Client: What is the target, and where does the binder sit on it?

Consultant: It is an FHA domain-containing protein from Mycobacteriales, possibly just one domain of it. The starting binder is modelled against a site made of loops and neighbouring helices, where hydrophobic side chains lie among charged ones. Every structure and binding verdict here comes from computation, with no experimental measurement behind it.

Client: Here is the target sequence: MAIPHIDDLVGTIVPLSRDRITTVGREGDLAFADNEHLHRRILAVYWRDGGWWIENVGTWIPVRYSPKGVALSSLLEVGRAVRLSGRETAVVFRAGRTEYEIAVRIPELGPTERTVLPPPVGVETVGPESLNDDQTLMLLALCEPMLKNPGVGIDRIASMKDVELRLGWTPSKLRRKLDYLCEKLSAAGIGGLISDDGVPASNRRIVLCEWAMSTRVITAAGLTLLP

And here is the starting design, an 83-residue minibinder: GPIDLREIPLEGLPPDERELVAAWRRNGRPPGPPMRRHERRLRDLLALAERNKDDDDPDERALARAAAEQAELAGEILEAARR

A model of the two together, with the target as the first chain:
Amino acid sequence: MAIPHIDDLVGTIVPLSRDRITTVGREGDLAFADNEHLHRRILAVYWRDGGWWIENVGTWIPVRYSPKGVALSSLLEVGRAVRLSGRETAVVFRAGRTEYEIAVRIPELGPTERTVLPPPVGVETVGPESLNDDQTLMLLALCEPMLKNPGVGIDRIASMKDVELRLGWTPSKLRRKLDYLCEKLSAAGIGGLISDDGVPASNRRIVLCEWAMSTRVITAAGLTLLP
Amino acid sequence: GPIDLREIPLEGLPPDERELVAAWRRNGRPPGPPMRRHERRLRDLLALAERNKDDDDPDERALARAAAEQAELAGEILEAARR
């Protein structure tokens, strides 16, 4: 399709027009009408200042977005808007227990335009090269049981004391490194690491380890770096 | 009355009932891979919570509480998928 559009990936295409705001929600131009947990409108897509924008117009459901070919998603917080920078952007949100994915396609853009436009708030790519040695060792130590044994799950996540002993770090060093990494990743758009009031999230160790494993910023090959 | 498909766990569905999951596509789709991975994650979270609930380190007791909260969410997802 040669015009900008939203695709619900299961058969519905909604064209975008520069003259109007296109909405997504329980109601709107793209509607998921049978989920009572979804806001009447959660997203607005519109043309402004020479570009296409997506805005979270909900009240409390966060939205993740990721340009096609980029593994790490960025967070679109309630009330925030970002300029779309790629030909195709995956947009993901959860209402109740249902996770939704839609595609926003802007054919006139290239595959990725991040280097041409100022990055939106919370759009930073984090990969293996962006972690320093201490951050890599900490993640390896936290995830070592799961990296060693493919059948081992999050129930075996390392304790804080295990990581301290494994790396020879003091408790204060580990806390400082963990705090900083979570703040860095949260600024890059990874949700669940910092709570809404700006303090460390209670489940951040779970979130951090699941992120590290799923993105493969660490792998079993890296275990040789541990002491 | 008719069987409420949301009451049946997705990962336990025979091949014929999997077409009923496809009907959800018109209104949305389930998160991620098949529900067996979600059931395993639920069990792992519950095991973590139980292991750490009485740990003498307050950080590990806090992790137990966080795991239990995550397990509650995971269980609600699985129950909604049964409806």

What holds them together?

Consultant: The binder's second and third helices. Its Leu45, Leu48 and Leu63 cover the target's Ile154, Ile157 and Ile206. Around them, binder Arg41, Asp59 and Glu60 form salt bridges with target Glu210, Arg175 and Arg205, respectively.

Client: Tell me whether R25Y+A67F affects how the binder binds the target.

Consultant: It seems to: predicted binding weakens, so the starting sequence remains the working design. Binder Arg25, in the first helix, has no stable contact, while Ala67, in the third, just grazes target Ile206. Phenylalanine may be too bulky there, but the candidate cannot be placed reliably, and either mutation could be responsible.

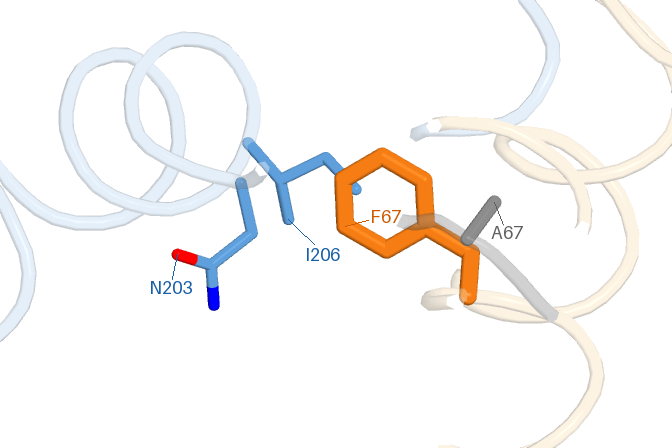
A67F laid onto the earlier design's pose near target Asn203 and Ile206, with the old side chain gray, the new one orange and target residues blue. Throughout, dashed lines are the polar contacts of just the one model drawn; the description keeps to bonds found in a majority of the models.

Client: Does D44S undermine what the working design already does well?

Consultant: No, it keeps pace in the predictions, and is not adopted. Binder Asp44, in the second helix, rests against target Gly153 and Asp155, putting like charges together. In a shifted pose, serine keeps that packing and hydrogen-bonds to Asp155. The chemistry looks more comfortable, yet brings no clear gain.

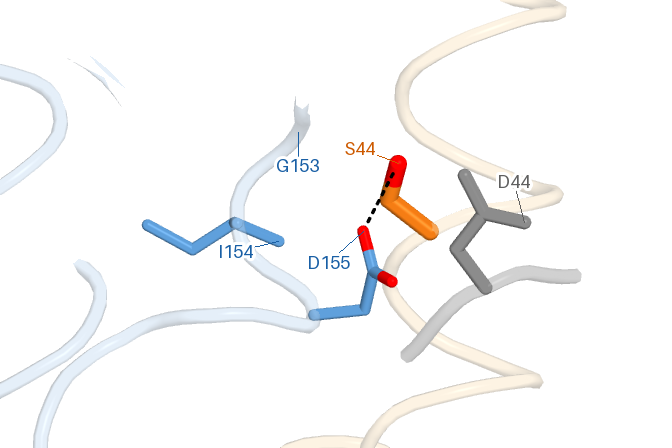
D44S beside target Gly153, Ile154 and Asp155, with the old binder laid onto the new pose.

Client: Is binding lost with E60Q?

Consultant: No, predicted binding is preserved, though we keep the glutamate. Binder Glu60 touches target Ser159, hydrogen-bonds to the Met160 backbone and pairs with Arg205. Glutamine retains Ser159 and hydrogen-bonds to Arg205, but loses the Met160 bond. The pose moves, and binder Asp44 stops packing against target Asp155. A neutral polar group apparently suffices at position 60.

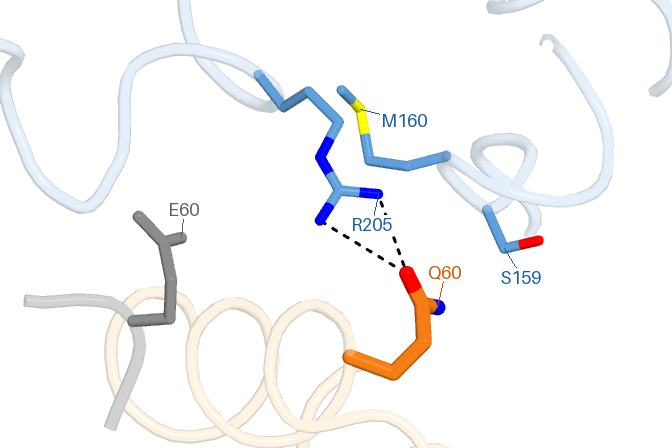
E60Q with target Ser159, Met160 and Arg205, the old binder laid onto the new pose.

Client: Tell me whether R26Q+D59E makes a difference.

Consultant: It seems to: predicted binding improves, and this becomes the working design. Binder position 26, in the first helix, makes no lasting contact either way. Glu59, like the aspartate before it, lies against target Met160 and pairs with Arg175. Its extra reach might suit the shifted pose, but the contacts don't explain the gain or show which mutation supplies it.

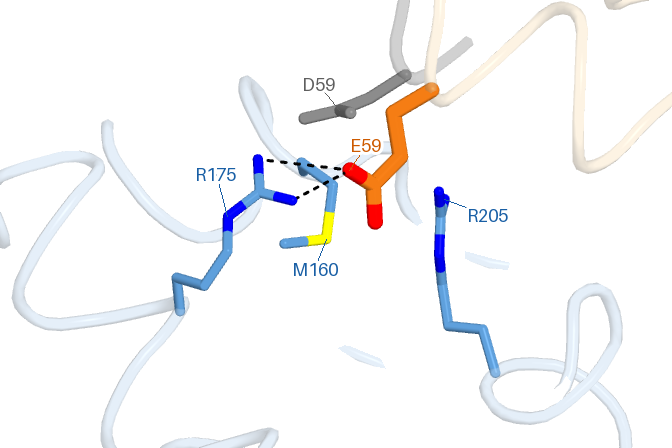
D59E near target Met160, Arg175 and Arg205.

Client: Does E19R+E59L undermine that design?

Consultant: Yes, predicted binding falls sharply, and the candidate is dropped. Binder Glu19, in the first helix, has no steady partner in the working design, and arginine reverses its charge. Leucine at 59 cannot maintain the salt bridge to target Arg175. No dependable pose emerges, so the two effects can't be separated.

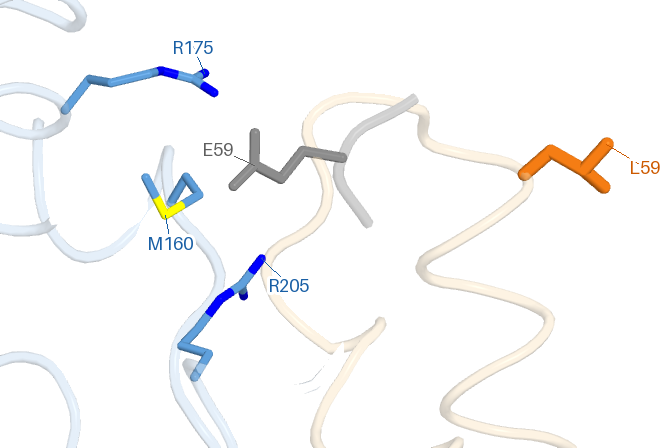
E59L laid onto the earlier design's pose near target Met160, Arg175 and Arg205.

Client: Is binding lost with E11K?

Consultant: No, it is predicted to hold level, and the working design stands. Binder position 11 lies in a loop, where neither glutamate nor lysine settles against the target. The pose shifts and binder Asp16 leaves the like-charged target Glu210, without evident benefit.

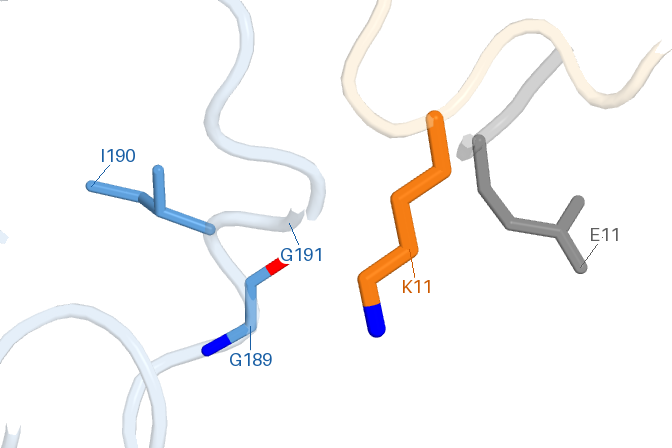
E11K with target Gly189, Ile190 and Gly191, the old binder laid onto the new pose.

Client: Tell me whether L42Q affects binding.

Consultant: It doesn't appear to in the predictions, so leucine stays. Binder position 42 belongs to the second helix, but neither side chain engages the target consistently. The modelled pose is different, so a similar outcome need not mean the same arrangement.

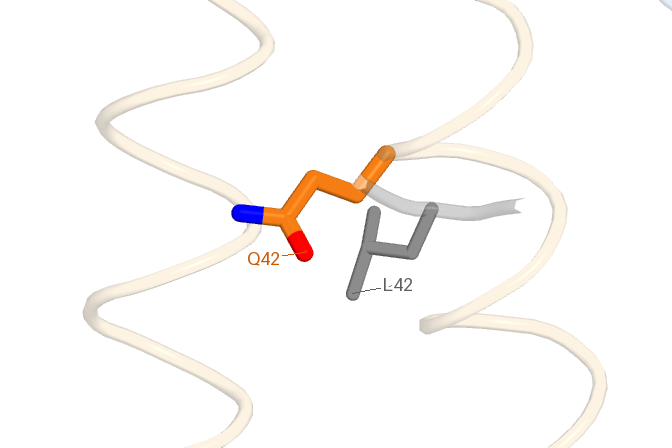
L42Q with the old binder laid onto the new pose and no target residue close enough to draw.

Client: Does L48S+Q70Y undermine the working design?

Consultant: Yes, it is predicted to bind far worse, and is set aside. Binder Leu48 nestles against target Asp155, Ile157 and Ile206, while Gln70, in the third helix, only brushes Asn203, Ile206 and Val207. Small, polar serine probably leaves the isoleucines poorly covered, though tyrosine could also crowd the edge. There is no trustworthy pose to decide between them.

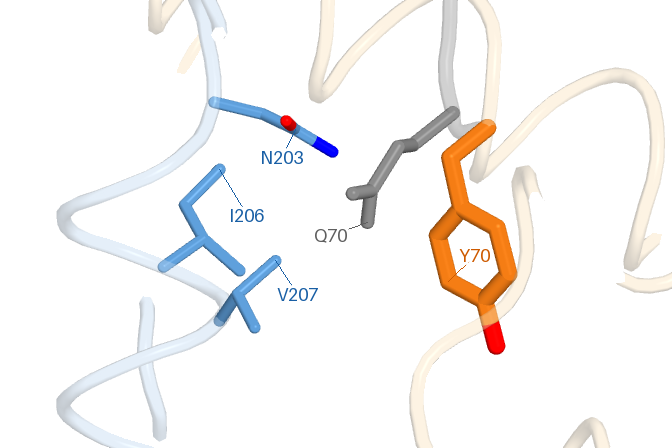
Q70Y laid onto the earlier design's pose near target Asn203, Ile206 and Val207.

Client: Is binding lost with R18G+E60Y?

Consultant: Yes, predicted binding declines steeply, and neither mutation is kept. Binder Arg18 has no regular contact, but glycine could loosen the first helix. Tyrosine puts a large ring where binder Glu60 meets target Ser159, Met160 and Arg205. Since glutamine is tolerated there, shape may matter more than charge, but this candidate has no convincing pose and the glycine confounds the comparison.

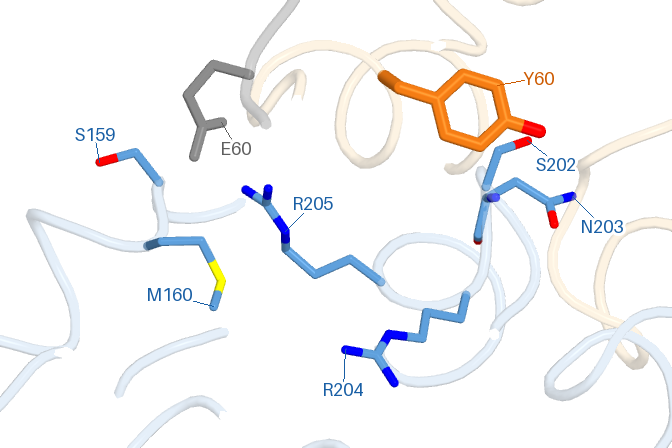
E60Y laid onto the earlier design's pose near target Ser159, Met160, Ser202, Asn203, Arg204 and Arg205.

Client: Tell me whether L48K+E60A affects binding.

Consultant: It seems to: predicted binding weakens greatly, leaving the working design unchanged. Lysine brings a charge to where binder Leu48 covers target Ile157 and Ile206, and alanine cannot make Glu60's side-chain bonds to target Met160 and Arg205. Either could explain why the binder finds no reliable placement.

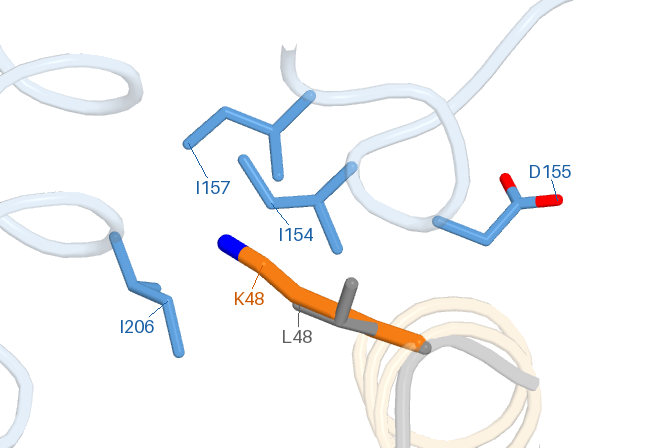
L48K laid onto the earlier design's pose near target Ile154, Asp155, Ile157 and Ile206.

Client: Does E59Q undermine the working design?

Consultant: No, it is predicted to keep pace, without replacing it. Binder Gln59 still lies against target Met160 but gives up the salt bridge to Arg175. As the pose shifts, binder Arg41 gains packing against target Glu210. The bridge at 59 therefore looks dispensable, and its loss alone probably doesn't explain E19R+E59L.

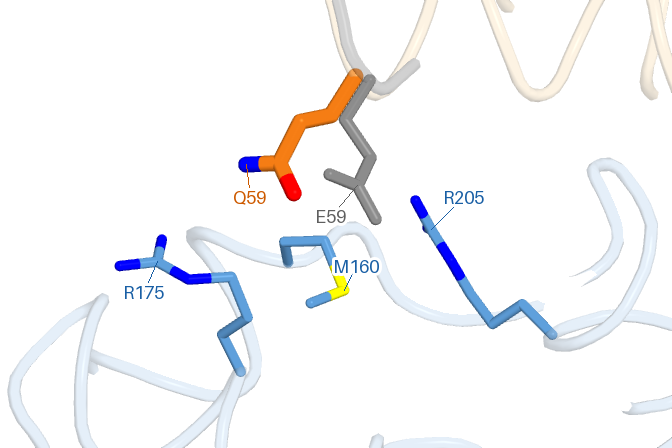
E59Q near target Met160, Arg175 and Arg205.

Client: Is binding lost with P34V?

Consultant: No, predicted binding improves, and the mutation joins the working design. Binder Pro34, early in the second helix, has no persistent contact, whereas valine packs against the target's Trp60. A branched hydrophobic side chain suits an aromatic surface, which may account for the gain, as might freeing the backbone from proline's ring.

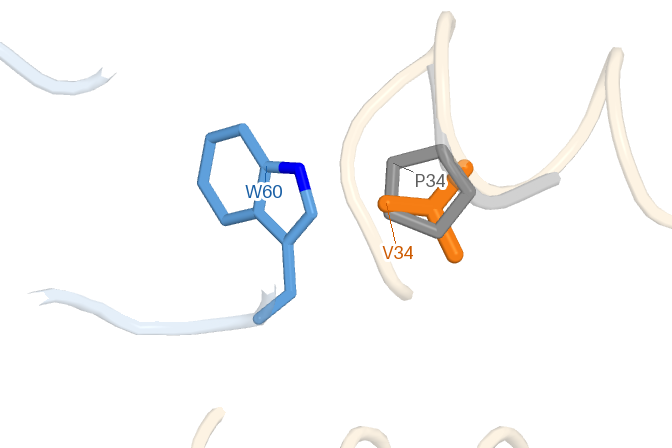
P34V beside target Trp60, with the old binder laid onto the new pose.

Client: Tell me whether E11K affects binding on this background.

Consultant: It doesn't appear to: the prediction is about level, so the working design stays. Like glutamate, lysine finds no steady partner from this loop. The pose moves, separating binder Pro33 from target His37 and binder Val34 from target Trp60. Binder Arg40 also leaves the like-charged target Arg97, which might offset those losses.

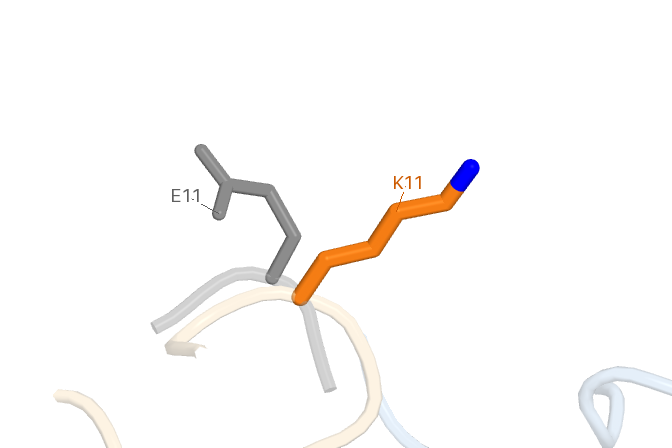
E11K with the old binder laid onto the new pose and no target residue near enough to draw.

Client: Does R51Y+A67P undermine the working design?

Consultant: Yes, predicted binding is much weaker, and the candidate is discarded. Binder Arg51, in the second helix, hydrogen-bonds to the backbone of target Asp155, despite the nearby positive Arg156. Tyrosine may not reproduce that bond, and proline could kink the third helix where Ala67 skims target Ile206. Without a credible pose, both remain suspects.

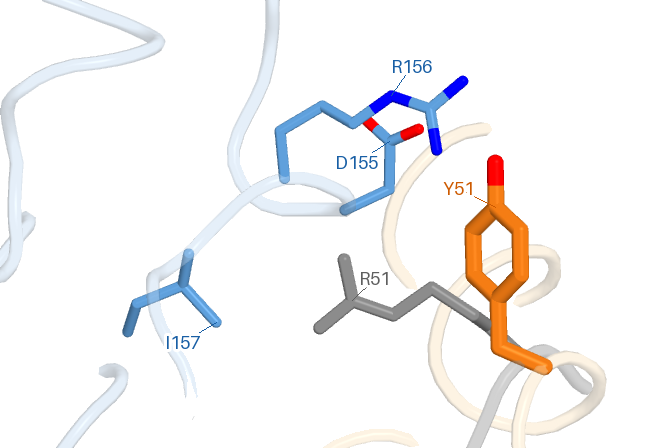
R51Y laid onto the earlier design's pose near target Asp155, Arg156 and Ile157.

Client: Is binding lost with E11K+H38N?

Consultant: No, there is a large predicted gain, and both mutations are carried forward. Binder Lys11 now packs against target Val123, where glutamate had no partner. In the shifted pose, binder Pro15 meets target Glu210 and Ser214, and binder Asp16 forms a salt bridge with target Arg114. The contacts with target His37, Trp60 and Arg97 disappear again.

Since E11K alone is neutral, H38N seems necessary for the gain, though it is never tried by itself. Neither histidine nor asparagine at binder position 38, in the second helix, steadily touches the target, so its influence is presumably indirect.

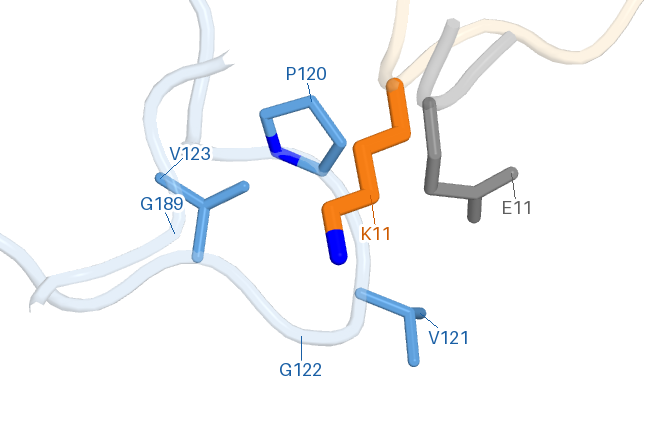
E11K with target Pro120, Val121, Gly122, Val123 and Gly189, the old binder laid onto the new pose.

Client: Which design is best overall?

Consultant: That one, carrying E11K+R26Q+P34V+H38N+D59E. It is predicted to bind far better than the start, with a confidently modelled interface. Its sequence is: GPIDLREIPLKGLPPDERELVAAWRQNGRPPGPVMRRNERRLRDLLALAERNKDDDDPEERALARAAAEQAELAGEILEAARR

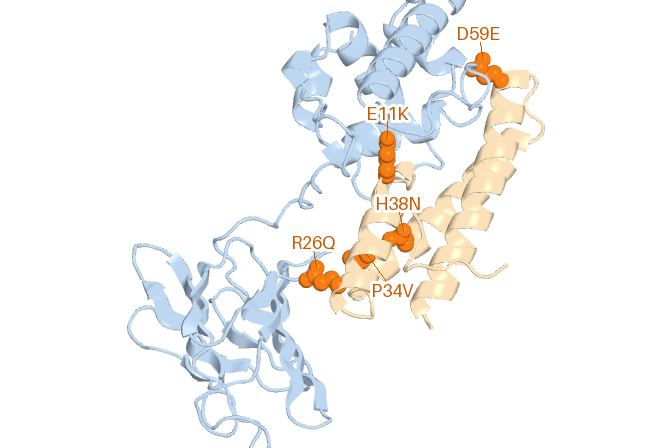
The whole final complex, with the target pale blue, the binder pale orange and the side chains that differ from the start as orange spheres.

Client: So what does this target want from a binder?

Consultant: The predictions favor a hydrophobic centre, with binder Leu45, Leu48 and Leu63 over target Ile154, Ile157 and Ile206. Around it, the best design uses binder Arg40 and Arg51 to hydrogen-bond to the target backbone, and Arg41 to pair with target Glu210. Binder positions 59 and 60 suit long polar side chains facing target Met160, Arg175 and Arg205: glutamate works, and glutamine is tolerated at either one.

They also favor a broader footprint. In the final model, binder Asp16 and Glu19 pair with target Arg114, Lys11 lies against target Val123, Gln26 bonds to the backbone of target Ser73, and Val34 now rests on target Ala71. Asparagine at binder position 38 is worth keeping alongside Lys11.

They discourage serine or lysine at binder position 48, tyrosine at 51 or 70, leucine at 59, tyrosine or alanine at 60, and phenylalanine or proline at 67. Each of those appears only alongside another mutation, so the warning applies most firmly to the pairs tried.